# Substitutions in a minibinder against a PNPLA domain-containing protein

The target is a PNPLA domain-containing protein from Pseudomonadota.

Target sequence: MTSSQDTDHSDCGVVPGQSRKVGLALGSGSARGLAHIGVIRAIEAAGIEVDVIAGTSIGALIGAIQAAGQLEELETTFQSFDWKMTASFFDVVLPRSGLLDGAKVSALLRAHVQAKPIEALPTPFACVATDIVNGEEIVIRSGDLIEAVRASVSVPGIFTPVRSNGRILVDGGLTNPVPISVVRAMGAGLVIAVDLNQQSSPERTSNWCRIVMLRPVQETVRQTSFHVG

Starting binder sequence: DDEDIISLYIDNGEEAARVDFIFDDDKPYQEKTETISNPYEDKDGNDSTLTLVLVVKYKKDDDGNSVFYAYAANAR

Computed backbone of the complex, before any changes:
Amino acid sequence: MTSSQDTDHSDCGVVPGQSRKVGLALGSGSARGLAHIGVIRAIEAAGIEVDVIAGTSIGALIGAIQAAGQLEELETTFQSFDWKMTASFFDVVLPRSGLLDGAKVSALLRAHVQAKPIEALPTPFACVATDIVNGEEIVIRSGDLIEAVRASVSVPGIFTPVRSNGRILVDGGLTNPVPISVVRAMGAGLVIAVDLNQQSSPERTSNWCRIVMLRPVQETVRQTSFHVG
Amino acid sequence: DDEDIISLYIDNGEEAARVDFIFDDDKPYQEKTETISNPYEDKDGNDSTLTLVLVVKYKKDDDGNSVFYAYAANAR
């Protein structure tokens, strides 16, 4: 046994178990969202079990299917297709404009997940939307899964906003395009995050200087869970 | 200078490892493999390292839209 490296990072009275949760934060990015599937497969091939998932926009769609335990079934369908057929399937959901189509998003979700509330999914899941009236980040952790994902992908000016519980909800990419803070609030100690676009929210240092930073600079915000439906 | 970028992060609570897949908007077909690692404490309390190897394929479709196609890194 040659693992006699430093092992003193976990025994200083820290509450065990909570820091060991693995969170997956799936960012917005329109048609680039096919990459999320590959990242999930890589995590599974590494033998890592994801405990909590948060998604924004396309990340909410892929994240919801994964949280429902149905992403492998979707990918198995594509194993009989070549790369062109797989891309054509996502072309139905993500038309040539690269923007998500809310009705096709709903149809895809209905085809792959049973009508379950978010809180009943096998893997804890949240998605991010934006309150268009006051610009607040809205973290949806309960309620109708399809409505929540549709809110997360509803680009203002293009798709009808989702009205829920006194708020008008639009795409979450306006407030939290890569929902690292959400999986942290869900108890994740290890976060795997996928950013599909270098132009995430108005971070002054979010441009091409990210290679120098060890993690995205993002305020940790205490979040109020939102029920949709 | 409209590059198409996918970034992957592994944040262990102390620091984040980062890797970028940067694709030239002028080339219609590209493929890149990147490795990202960060230490973490696994569910048994043991010191470990999470390592992901990801292959990302980039294509422009006939209408000029960027399409990303990725698959499992550790499966090669």

All structures and binding effects here are computed predictions and should not be taken as measurements.

## Trial 1: K59F/Y69K

Problem: Does K59F/Y69K weaken or strengthen the starting binder's predicted grip on the target?

Solution: It strengthens it, and this variant becomes the incumbent, the best design so far. Binder K59 and Y69 both rest on target W83, while neither replacement makes a lasting contact. Elsewhere, binder I6 gains packing on target V194, and binder F68 a backbone hydrogen bond with target A35. The benefit may be indirect and cannot be assigned to either substitution.

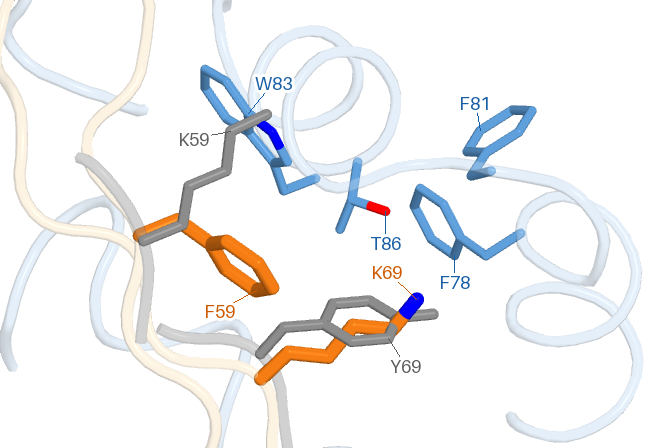
K59F/Y69K near target W83 and T86, with old side chains gray, new ones orange and target residues blue. Only one of the repeated predictions is pictured each time, with dashes for its possible hydrogen bonds; the discussion ignores those that don't recur across predictions.

## Trial 2: L8M/D42H/F68Y/A72P

Problem: Is the binder expected to bind better or worse after L8M/D42H/F68Y/A72P?

Solution: Much worse. Binder L8 packs on target V39, which methionine only grazes. Tyrosine at binder 68 hydrogen-bonds to target R32 but loses the backbone bond with target A35. Binder P72 still meets target A42, although proline, lacking an amide hydrogen, may disturb its strand.

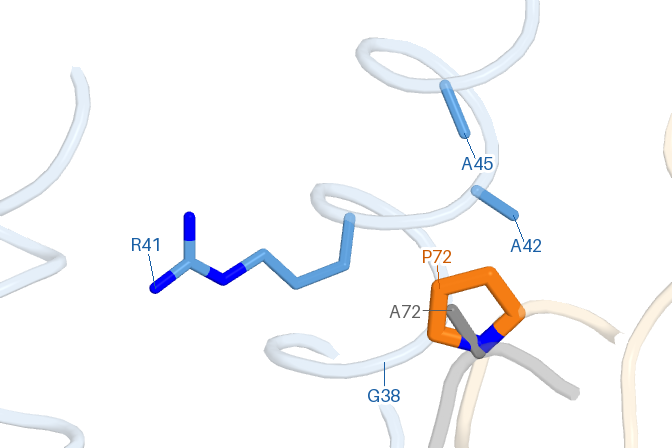
A72P beside target G38, R41, A42 and A45.

## Trial 3: G45R/D63W

Problem: Does G45R/D63W improve predicted binding?

Solution: No, it falls sharply and the binder shifts. Binder D63 forms a salt bridge with target R96, whereas neutral tryptophan merely brushes target A87. Binder R45 reaches target G17 and Q18, but the salt bridge from binder E41 to target R20 disappears. The new packing apparently cannot offset the disruption.

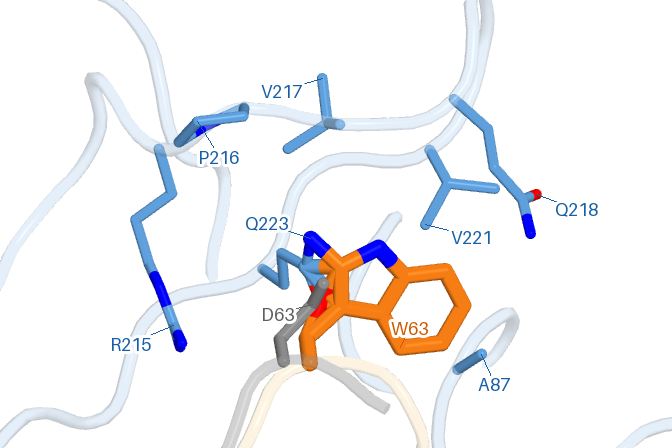
D63W with target A87, R215 and P216.

## Trial 4: I10M/D44P

Problem: Would I10M/D44P loosen or tighten the modelled grip?

Solution: It loosens it greatly, leaving no reliable placement on the target. Binder I10 only skims target L190 and V191, and binder D44 has no stable contact, so lost contacts explain little. Proline may strain the loop, or methionine may support the strand less well than isoleucine.

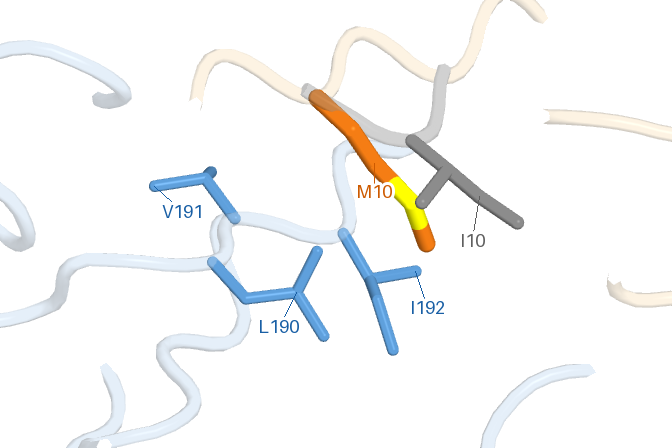
I10M overlaid near target L190, V191 and I192.

## Trial 5: D2Q/N12L/D44H/K69R

Problem: After D2Q/N12L/D44H/K69R, should binding be better or worse?

Solution: Far worse, by prediction. Binder positions 2, 44 and 69 have no persistent contact before or after. Leucine at binder 12 packs on target I180 and S181, but the binder moves and its D4 loses the salt bridge with target R32. The greasier residue may encourage a less favorable placement.

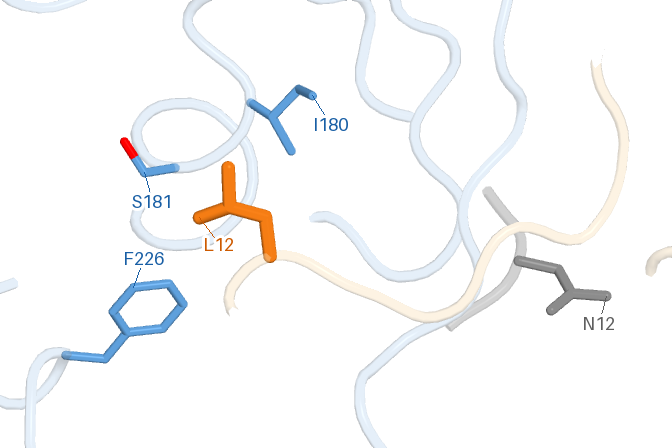
N12L with target I180, S181 and F226.

## Trial 6: D44N/L52M

Problem: Does D44N/L52M make the binder bind better?

Solution: No, predicted binding stays about the same, and the incumbent is retained. Binder loop position 44 still has no regular partner. Methionine at binder 52 keeps leucine's contact with target I43 and adds target A42, while binder L8 slips off target V39. This nonpolar patch seems to accept either side chain.

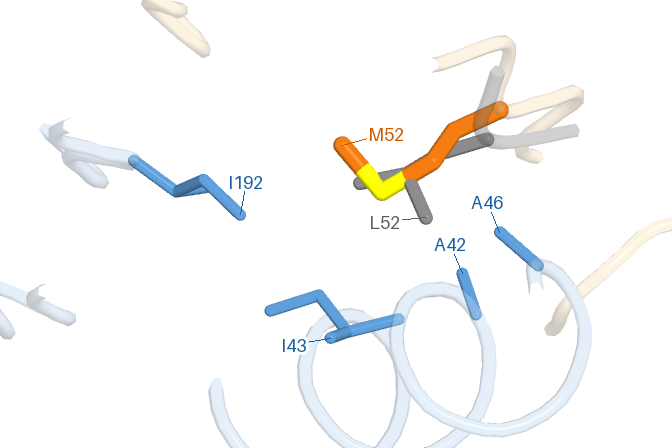
L52M among target A42, I43, A46 and I192.

## Trial 7: E3N/D4L/E41D/L54F

Problem: Is the predicted grip weaker or stronger with E3N/D4L/E41D/L54F?

Solution: Much weaker, with the binder displaced. Leucine at binder 4 cannot keep the salt bridge with target R32, and the shorter aspartate at binder 41 hardly reaches target R20. Binder F54 adds packing on target G38, and binder N3 on target S200. Losing the charge pairs plausibly outweighs these gains.

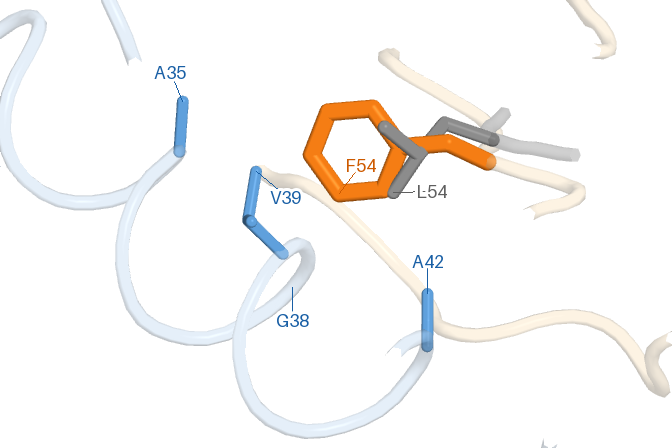
L54F against target A35, G38, V39 and A42.

## Trial 8: D44M/D61W

Problem: Would the modelled binder bind better or worse after D44M/D61W?

Solution: Far worse. Neither aspartate has a steady partner. Binder W61 now lies on target W83 and A87, and binder M44 grazes target R20. The binder shifts, however, and its F68 loses both target R32 and A35. Accommodating the bulky tryptophan may cost these existing contacts.

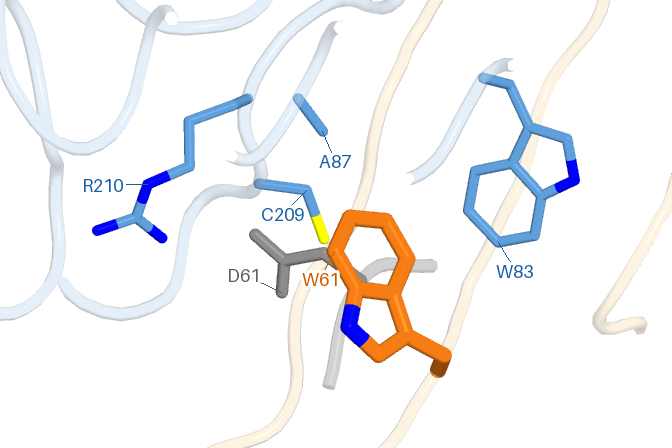
D61W with target W83, A87, C209 and R210.

## Trial 9: S7H/L54V

Problem: Does S7H/L54V raise predicted affinity?

Solution: No, it lowers it. Histidine at binder 7 preserves the backbone hydrogen bond with target D195 and adds packing there. Binder L54 sits against helix residues V39 and A42 of the target, which the shorter valine scarcely reaches. That thinner hydrophobic contact is the likelier cause.

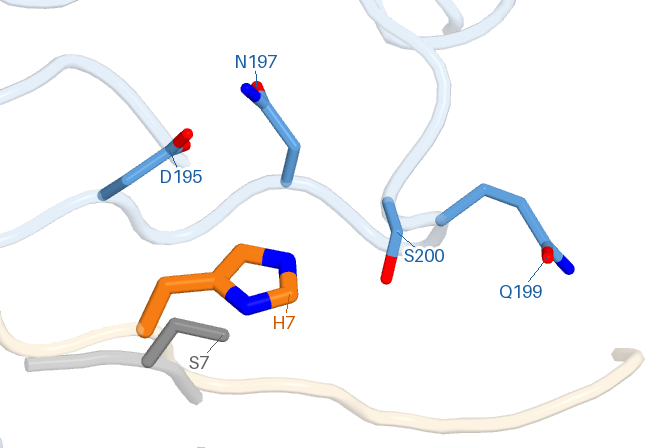
S7H beside target D195, N197, Q199 and S200.

## Trial 10: Y9D/L54M/N65D/Y71H

Problem: Does Y9D/L54M/N65D/Y71H weaken or strengthen the computed grip?

Solution: It weakens it severely, and no dependable complex emerges. Binder Y9 pairs with the backbone of target A193 and packs on target A193 and D195. Aspartate removes the ring, suits strands poorly and could repel target D195. Binder L54's packing is also altered, so the cause remains uncertain.

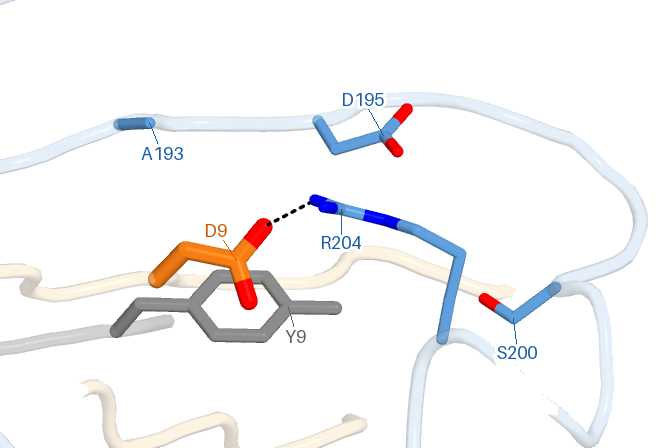
Y9D near target A193, D195, S200 and R204.

## Trial 11: E3L/L50F/V53T/F59D

Problem: Is binding predicted to be better or worse after E3L/L50F/V53T/F59D?

Solution: Much worse. Phenylalanine at binder 50 keeps leucine's partners, target I48 and I192, and binder D59 gains a salt bridge with target K84. Yet the binder shifts, losing contacts from its I6, L8 and L54 to target V194, V39 and A42. The larger ring may crowd this hydrophobic layer, though nothing isolates its effect.

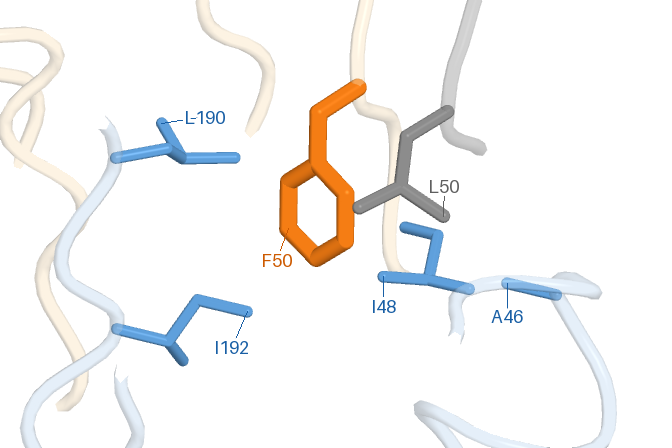
L50F among target A46, I48, L190 and I192.

## Trial 12: E3D/I6M/L52K/L54A

Problem: Does E3D/I6M/L52K/L54A help the binder bind?

Solution: No, predicted binding drops steeply, with no trustworthy placement. In the incumbent, binder I6 covers target V194 and L196, while binder L52 and L54 cover target V39, A42 and I43. Lysine brings charge to this nonpolar surface and alanine removes bulk, and either could undermine the interface.

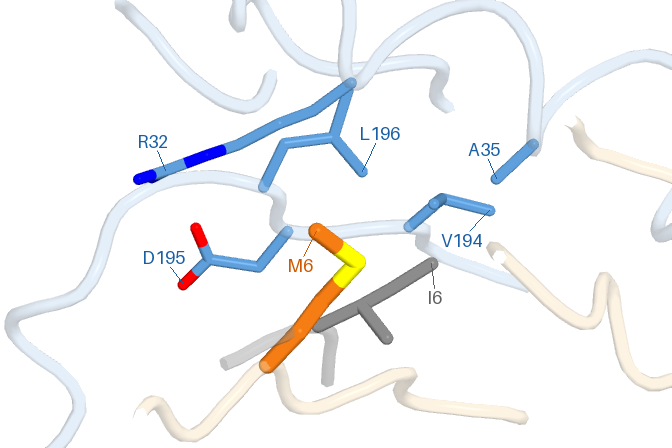
I6M overlaid near target V194, D195 and L196.

## Trial 13: E3Y/D61T/D63K/S66A

Problem: Would E3Y/D61T/D63K/S66A loosen or tighten the predicted grip?

Solution: It tightens it, making this the new incumbent. Binder T61 packs on target A87 and hydrogen-bonds to target D91. Binder K63 gives up aspartate's salt bridge with target R96 for hydrogen bonding with target D91. Binder A66 gains a backbone bond with target R32, while binder Y3, like the glutamate before it, makes only glancing contact. Removing negative charge near target D91 probably helps, but the credit belongs to the set.

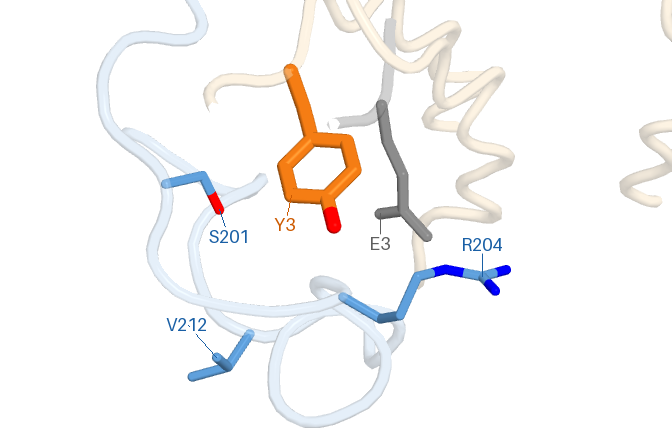
E3Y near target S201, R204 and V212.

## Trial 14: Y40L/E41Y

Problem: Should modelled binding be better or worse after Y40L/E41Y?

Solution: Far worse. Binder Y40 spans target I48 and L190, whereas leucine reaches only L190. Tyrosine at binder 41 loses glutamate's salt bridge with target R20, and binder D62 and K63 lose their hydrogen bonding to target D91. Both the ring at 40 and the acid at 41 may matter.

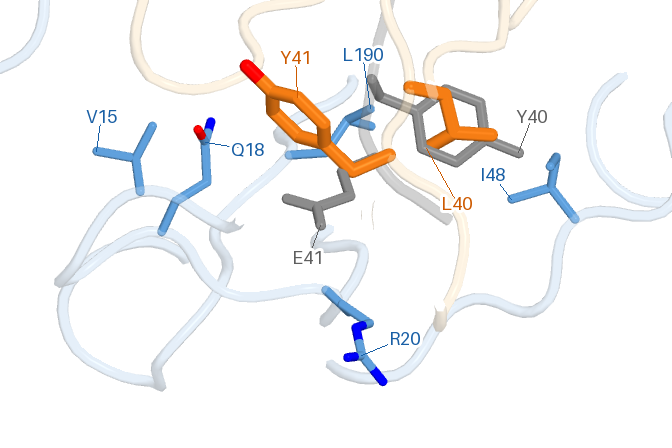
Y40L/E41Y with target R20, I48 and L190.

## Trial 15: E14D/K63N

Problem: Does E14D/K63N increase predicted binding?

Solution: No, it is essentially unchanged, so the incumbent stays. Binder position 14 has no lasting contact with either acid. Asparagine at binder 63 still hydrogen-bonds to target D91, although lysine's packing is lost. A positive charge therefore seems unnecessary here.

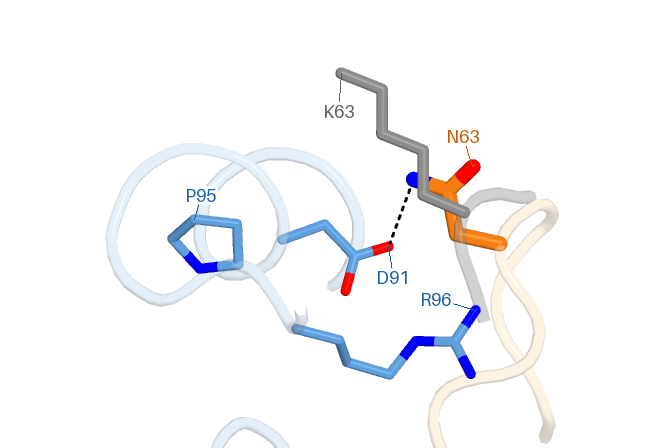
K63N beside target D91, P95 and R96.

## Trial 16: F59L/A66D/F68W/A70V

Problem: Is the computed grip weaker or stronger with F59L/A66D/F68W/A70V?

Solution: Much weaker, and the binder moves. Binder L59 still touches target W83, but binder D66 loses alanine's contacts with target R32. Binder W68 keeps R32 while losing target L196 and A35, and binder V70 loses target G38. Larger side chains may keep this strand from lying close to the target helix.

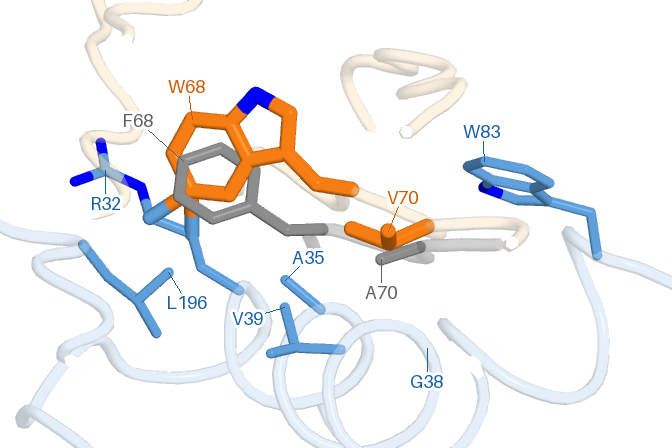
F68W/A70V against target R32, A35, G38 and L196.

## Trial 17: A16D/L54K

Problem: Would the binder be expected to bind better or worse after A16D/L54K?

Solution: Far worse, with no convincing bound arrangement. Binder A16 has no regular target contact, while binder L54 packs on target V39 and A42. Burying lysine's charge there is the likely difficulty, although aspartate could also destabilize the binder's own strand.

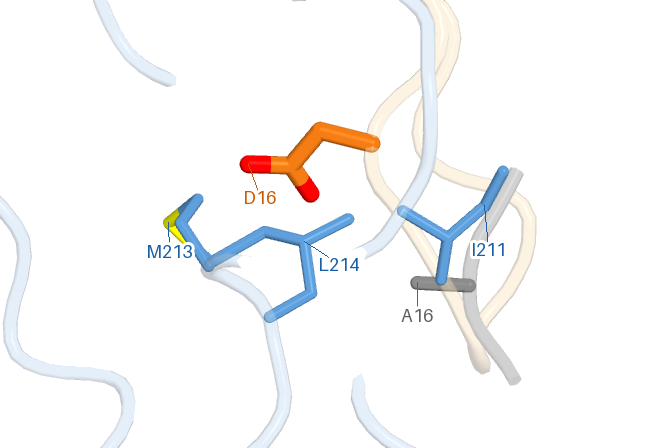
A16D overlaid near target I211, M213 and L214.

## Trial 18: I10Y/E41F

Problem: Does I10Y/E41F improve modelled binding?

Solution: No, it declines sharply. Tyrosine at binder 10 loses even isoleucine's light contact, and phenylalanine at binder 41 cannot form glutamate's salt bridge with target R20. The binder shifts, its D4 leaving target R32 and its I6 leaving target V194 and L196. The missing acid again looks costly, though I10Y may contribute.

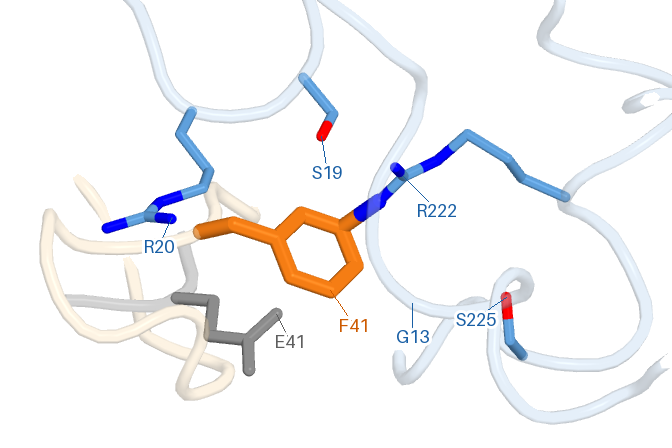
E41F with target S19, R20 and R222.

## What this target wants from a binder

The best design comes from trial 13 and combines K59F/Y69K with E3Y/D61T/D63K/S66A. It is predicted to bind far better than the starting binder, with a confidently modelled interface.

Final binder sequence: DDYDIISLYIDNGEEAARVDFIFDDDKPYQEKTETISNPYEDKDGNDSTLTLVLVVKYFKTDKGNAVFKAYAANAR

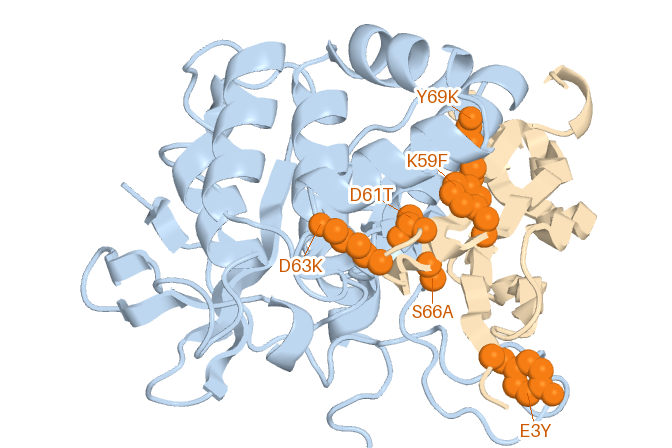
The final complex, with the target pale blue, the binder pale orange and substituted side chains as orange spheres.

The predictions favor a binder strand whose S7, Y9 and D11 pair backbones with target D195, A193 and V191. Beside it, they favor hydrophobic side chains at binder I6, L8, Y40, L50, L52 and L54, covering target V194, L196, V39, A42, I43, I48, L190 and I192. Methionine appears tolerated at 52, while every variant replacing L54 fares worse, always alongside other substitutions.

Around this core, the preferred design has acids at binder 4, 11 and 41 facing target R32, R184 and R20. Binder A66, F68 and A70 fit closely against target R32, A35 and G38, and binder F59 rests on target W83 and A87. Target D91 appears to suit hydrogen-bond donors, such as threonine at binder 61 and lysine or asparagine at 63.

The predictions argue against charge or smaller side chains in the hydrophobic core, extra bulk at binder 61, 63, 68 or 70, and replacing D4 or E41. New contacts that come with displacing the binder consistently accompany weaker predicted binding.